Mutating a minibinder against a DUF4262 protein

Our target is a DUF4262 domain-containing protein from Actinomycetes.

Target sequence: MLLPPVRAPCGRPGRTRRPHSRERDRPRLARDVCRSRDEAPADWAYSISLWHTLRSPEVCIFGLRVETMMSVLNVAGREIRNGHLLGSDQRRDDILNGYSVAVRPVHPSWYRSFFGAGIDFYQAPLFPIMHLFWPGKAGRFPWDDRAQEYCRASQPQLWSSKNETRVCNVERCGGVRQLRGW

Starting binder: DDLDLDDPDDFEFIYVNSGEKNNSRAVIYDKDGKVHVIIEFDFDDDDDDDEDEERFERLRWFAIWTMRHFGFDRIEVFFDNGDRVVFRRRRRR

Modelled complex:
Amino acid sequence: MLLPPVRAPCGRPGRTRRPHSRERDRPRLARDVCRSRDEAPADWAYSISLWHTLRSPEVCIFGLRVETMMSVLNVAGREIRNGHLLGSDQRRDDILNGYSVAVRPVHPSWYRSFFGAGIDFYQAPLFPIMHLFWPGKAGRFPWDDRAQEYCRASQPQLWSSKNETRVCNVERCGGVRQLRGW
Amino acid sequence: DDLDLDDPDDFEFIYVNSGEKNNSRAVIYDKDGKVHVIIEFDFDDDDDDDEDEERFERLRWFAIWTMRHFGFDRIEVFFDNGDRVVFRRRRRR
Repeated sequence: MLLPPVRAPCGRPGRTRRPHSRERDRPRLARDVCRSRDEAPADWAYSISLWHTLRSPEVCIFGLRVETMMSVLNVAGREIRNGHLLGSDQRRDDILNGYSVAVRPVHPSWYRSFFGAGIDFYQAPLFPIMHLFWPGKAGRFPWDDRAQEYCRASQPQLWSSKNETRVCNVERCGGVRQLRGW
Repeated sequence: DDLDLDDPDDFEFIYVNSGEKNNSRAVIYDKDGKVHVIIEFDFDDDDDDDEDEERFERLRWFAIWTMRHFGFDRIEVFFDNGDRVVFRRRRRR
């Protein structure tokens, strides 16, 4: 059984607990609607509701095929529901078959660039996000100078401030919000 | 693990009623106390106000989480009704 896509609050384990007054207004599953145009380095996916329902950071991942990213989010969500929270600087071998993934927090300066549906759901850019990084050939993560170009380019290092890494046009990256309506 | 997130006595939350109405925004100050990030957002007050206590608790825990992970000095949230909430480390005695 796969967890539903966890970009919306109705998914499991990210399902919202009933203590809230209006579940009819729970957002639909936020899809991977933010397409890589000129500013985003690759497709990405993230959960929306783990913070609301389980007080776990939301989880994001970049640069894999959509079905793979959704599977990773489903596995991570299941582990979180079972009490195995993601910690900063953690390495996990139980999330992506055959690979170790690394966990890093997302700096708030990136929230409008990639997480507009989360901002809409929480009605403020005030929710924690953990970023899962996957390794390329020879187990090299994007911060290794020897990592393959796609591994580095498709997985932006979101734990660093946007101002320290590179100036990005926030309005163009924020096009996720405009594309969400499709 | 709750170790770093379960020490609420290191943090305080200050509600300020300023009366000045502007766009909603979160202002995050770096470890040196300077403005680091400003994130504008739209606040839709259609939600049931009876459930604001859980929403505020989520904001409180997020503020603790992010200040610990990134070393921010404080976070100020301005709402378009003029209210302001400040999250910062409590001064030790």

Every structure here is modeled, and every verdict on binding is a prediction drawn from it, not a measurement.

We begin by mutating the binder's Asp1 to Asn, Glu40 to Gln and Arg58 to Tyr. The calculation strongly disfavors this, so the starting design remains our template, the best so far. Helical Arg58 lies against target Trp51, His52 and Arg55. Losing that fit may matter, but the mutant cannot be placed reliably.

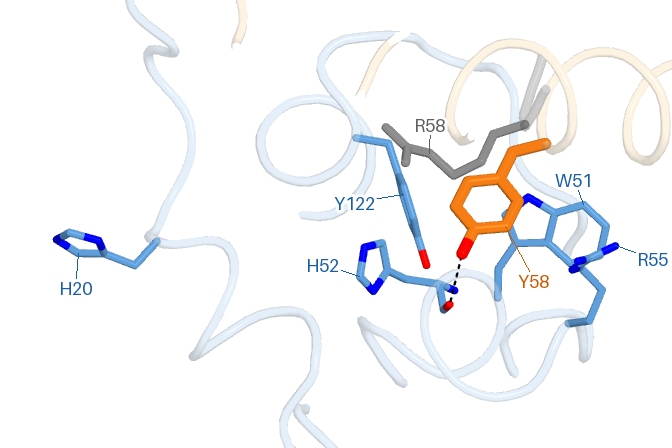
Arg58 to Tyr near target Trp51, His52 and Arg55, with the old side chain gray, the new orange and the target blue. The close-ups each come from a single predicted structure, whose polar contacts are dashed; the description keeps to bonds found in a majority of the models.

Next come His36 to Glu, Asp44 to Leu and Leu59 to Ile. The design ranks higher and becomes the template. Strand residue 36 keeps its hydrogen bonds to target Ser161 and Asn163, loop residue Leu44 settles against target Gln123, and Ile59 still meets target Leu126. No mutation can be credited alone.

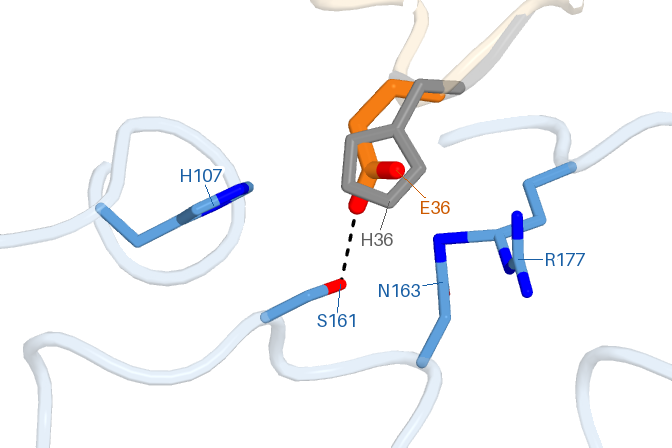
His36 to Glu beside target His107, Ser161 and Asn163.

Asp42 to Leu, Asp52 to Ser and Thr66 to Val together outperform the template in silico, and we carry them forward. Only helical Val66 gains a contact itself, resting on target Pro108, which threonine merely grazed. A methyl replacing a hydroxyl plausibly suits that nonpolar ring, though the binder also shifts, adding a backbone hydrogen bond from Leu44 to target Gln123.

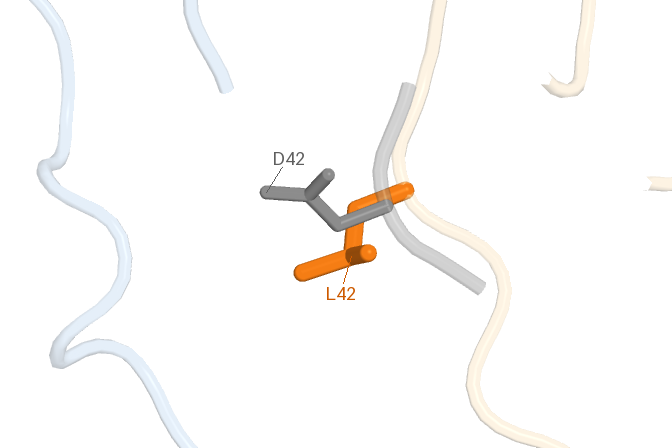
Asp42 to Leu, with no target residue near enough to draw.

Now take Ala26 to Gly and Ile38 to Val, both in strands. The pair ranks far lower and is dropped. Neither original residue touches the target much, yet binder Ile39 loses target Pro108 and Arg112. Perhaps the smaller residues loosen the sheet supporting it.

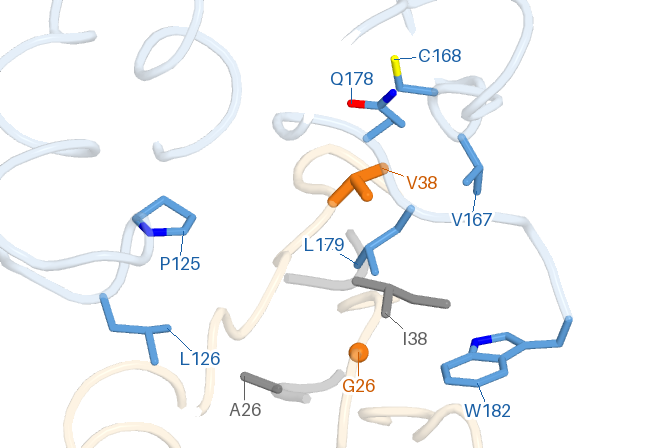
Ile38 to Val and Ala26 to Gly, with target Pro125, Leu126 and Leu179.

Returning Glu36 to His while changing Glu40 to Gln is heavily disfavored, and the template stands. His36 hydrogen-bonds to target His107 but lacks glutamate's links to Ser161 and Asn163. Position 40 only brushes target Arg112 either way. The lost bonds or the lost negative charges could be responsible.

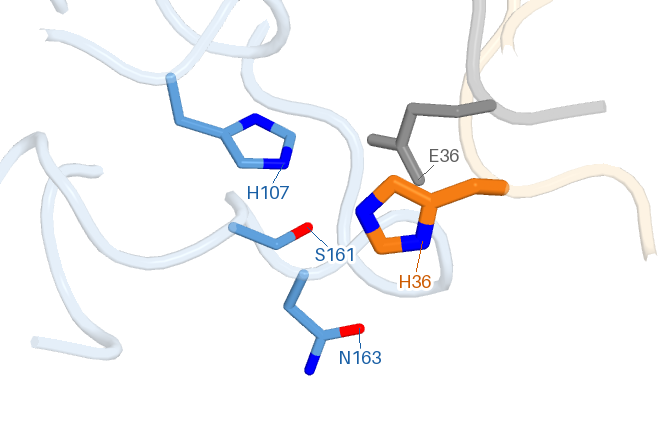
Glu36 to His beside target His107, Ser161 and Asn163.

The next step, Val37 to Ser, Phe41 to Tyr and Trp65 to Leu, underperforms badly. From the helix, tryptophan spans target Pro57, Pro105, Pro128, Ile129 and Met130, whereas leucine reaches only Trp51 and Pro128. This broad nonpolar patch probably needs a large ring, although Ser37 also draws back from target Ser109.

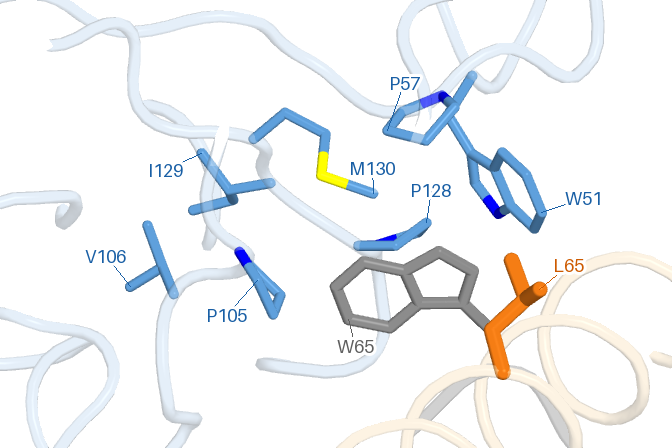
Trp65 to Leu among target Trp51, Pro105, Pro128 and Met130.

With Ala26 to Leu and Val37 to Ile, the design ranks far lower. Ile37 adds contact with target His107 and Pro108, but binder Glu36 loses its backbone bond to Asn163, and binder Ile39 leaves Pro108. Extra bulk in the sheet seems to displace neighboring contacts.

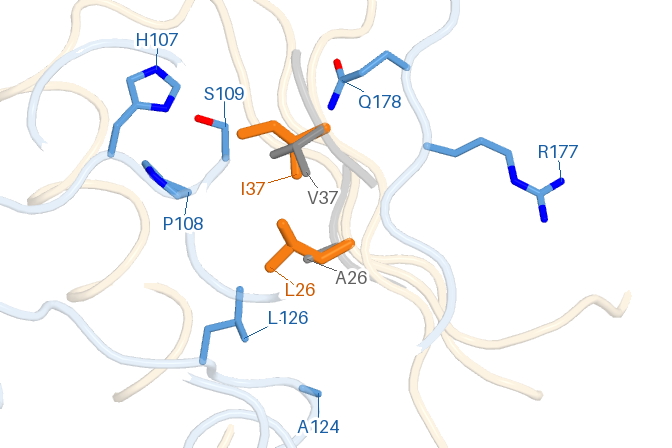
Val37 to Ile and Ala26 to Leu, with target His107, Pro108, Ser109 and Leu126.

What about Asn23 to Glu with Phe72 to Trp? The calculation disfavors these loop mutations. Position 23 has no lasting contact, and tryptophan meets target His107 and Pro108 as phenylalanine does. However, binder Glu36 loses its bonds to Ser161 and Asn163, suggesting that the larger ring nudges the binder aside.

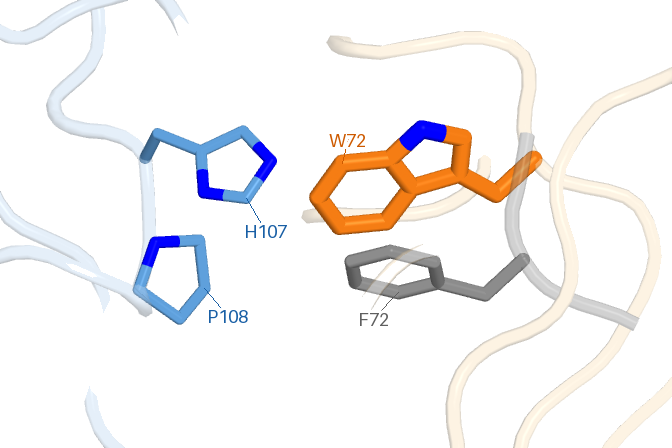
Phe72 to Trp beside target His107 and Pro108.

From the same template, Asp47 to Val with Phe72 to Leu ranks much lower. Position 47 has no stable partner before or after, while Leu72 gives up target His107 and Pro108. Leucine apparently lacks the reach and flat face this spot favors.

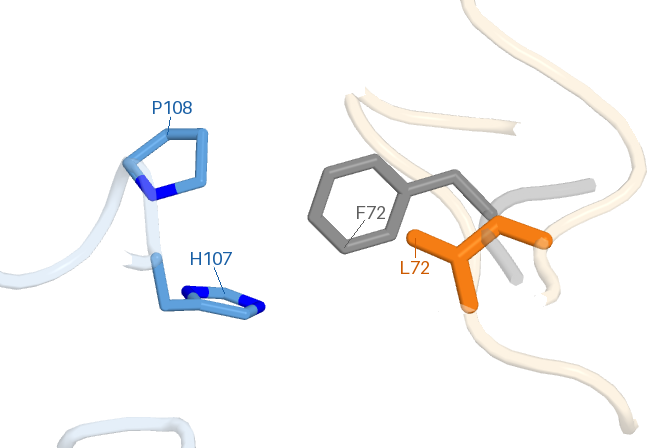
Phe72 to Leu with target His107 and Pro108.

Glu40 to Pro, Phe41 to Trp and Glu51 to Ser underperform by a wide margin. Phe41, in a loop, covers target Gln123, Ala124 and Pro125, but tryptophan only skims Gln123. Proline may also distort the preceding strand, where Glu36 loses hydrogen bonds.

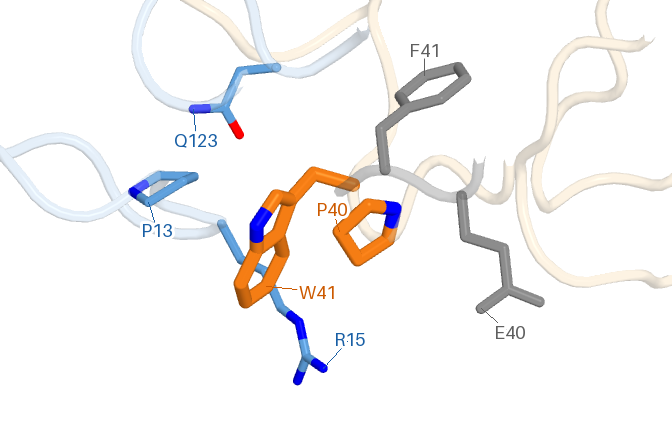
Phe41 to Trp and Glu40 to Pro, with target Pro13, Arg15 and Gln123.

Phe41 to Tyr and Phe72 to Tyr are strongly disfavored as a pair. Tyr41 trades target Pro125 for Ile119, and Tyr72 hydrogen-bonds to target His107 but leaves Pro108. The binder docks differently, possibly because hydroxyls sit poorly against these prolines.

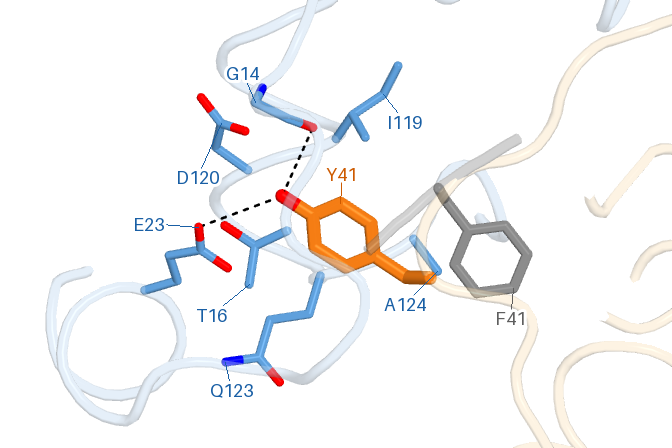
Phe41 to Tyr near target Ile119, Gln123 and Ala124.

On the helix, we try Asp49 to Tyr, Glu54 to Ser and Phe70 to Tyr. The result ranks far below the template. Of these positions, only 70 is closely engaged. Tyrosine there gains hydrogen bonds to target His107 and Trp159 but loses phenylalanine's packing against Pro105, Val106 and Trp159. The new bonds may not repay that loss.

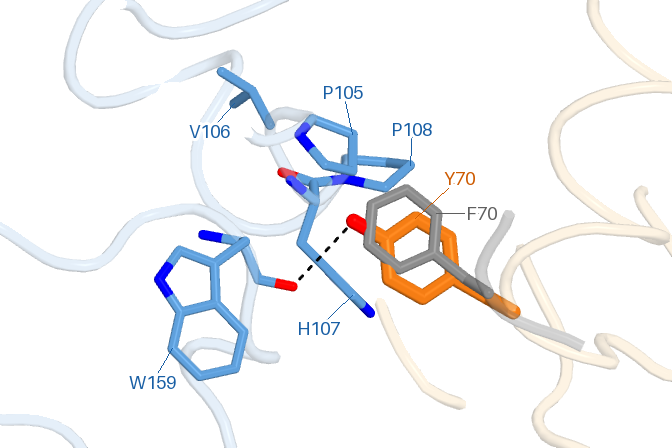
Phe70 to Tyr among target Pro105, Val106, His107, Pro108 and Trp159.

Asp45 to Gly with Glu57 to Asp is favored by the calculation and gives us a new template. Previously unengaged, loop position 45 now makes a backbone hydrogen bond to target Gln123, perhaps helped by glycine's flexibility. On the helix, the shorter Asp57 forms a salt bridge with target Arg55, which glutamate hardly touched, and binder Glu54 joins in. Either mutation could drive the gain.

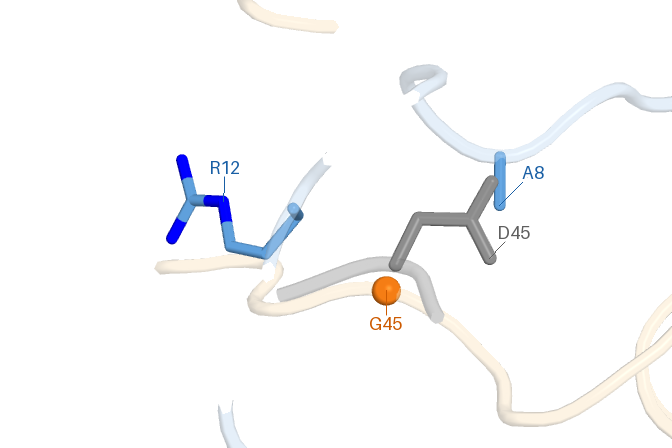
Asp45 to Gly near target Ala8 and Arg12.

Phe41 to Asp with His69 to Asn greatly underperforms this template. Asn69 keeps target Pro105 and adds a hydrogen bond to Ser88, but Asp41 abandons target Gln123, Ala124 and Pro125. A small charged group seems a poor substitute for the ring.

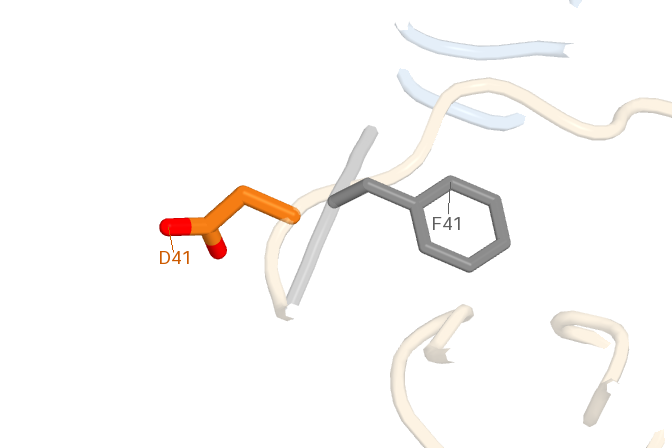
Phe41 to Asp, with no target residue close enough to show.

Another step combines Asp6 to Phe, Phe41 to Asp and Phe56 to Leu, and it ranks far lower. Phe6 finds no partner, Leu56 loses phenylalanine's contact with target Val6, and Asp41 again disengages. The repetition casts suspicion on position 41 without isolating it.

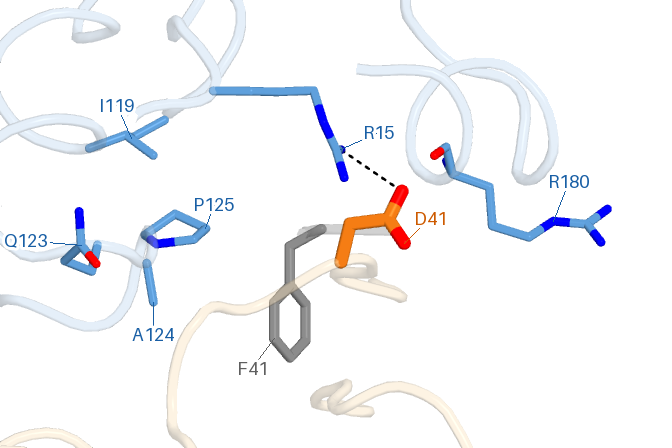
Phe41 to Asp with target Gln123, Ala124 and Pro125.

The best design overall ranks far above the start. It carries Glu36, Leu42, Leu44, Gly45, Ser52, Asp57, Ile59 and Val66.

Final binder: DDLDLDDPDDFEFIYVNSGEKNNSRAVIYDKDGKVEVIIEFLFLGDDDDDESEERFDRIRWFAIWVMRHFGFDRIEVFFDNGDRVVFRRRRRR

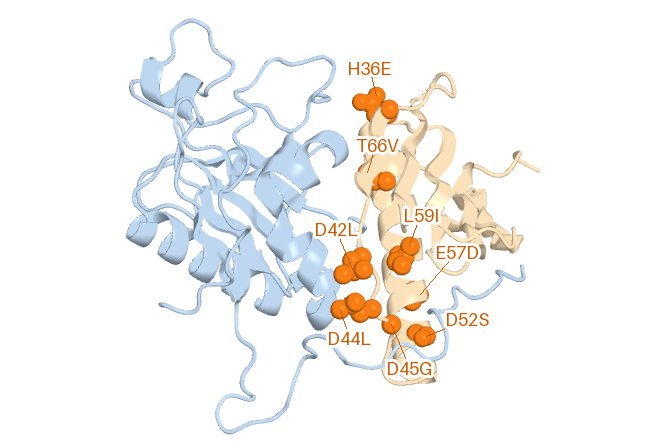
The final complex, with the target pale blue, the binder pale orange and mutated side chains as orange spheres.

So what does this target want? The predictions favor nonpolar cover for its proline-rich surface: binder Val66, Phe70 and Phe72 around target Pro108, binder Phe62 and Trp65 over Pro128, and binder Phe41 against Pro125. Around that core, they favor glutamate at 36 facing target His107 and Ser161, a loop backbone that bonds to target Gln123, and acids at 54 and 57 for target Arg55.

Although the mutations always come in groups, the predictions argue against replacing phenylalanine at 41, 70 or 72, even with another aromatic, against shrinking Trp65, and against resizing sheet positions 26, 37 and 38 or replacing Glu40.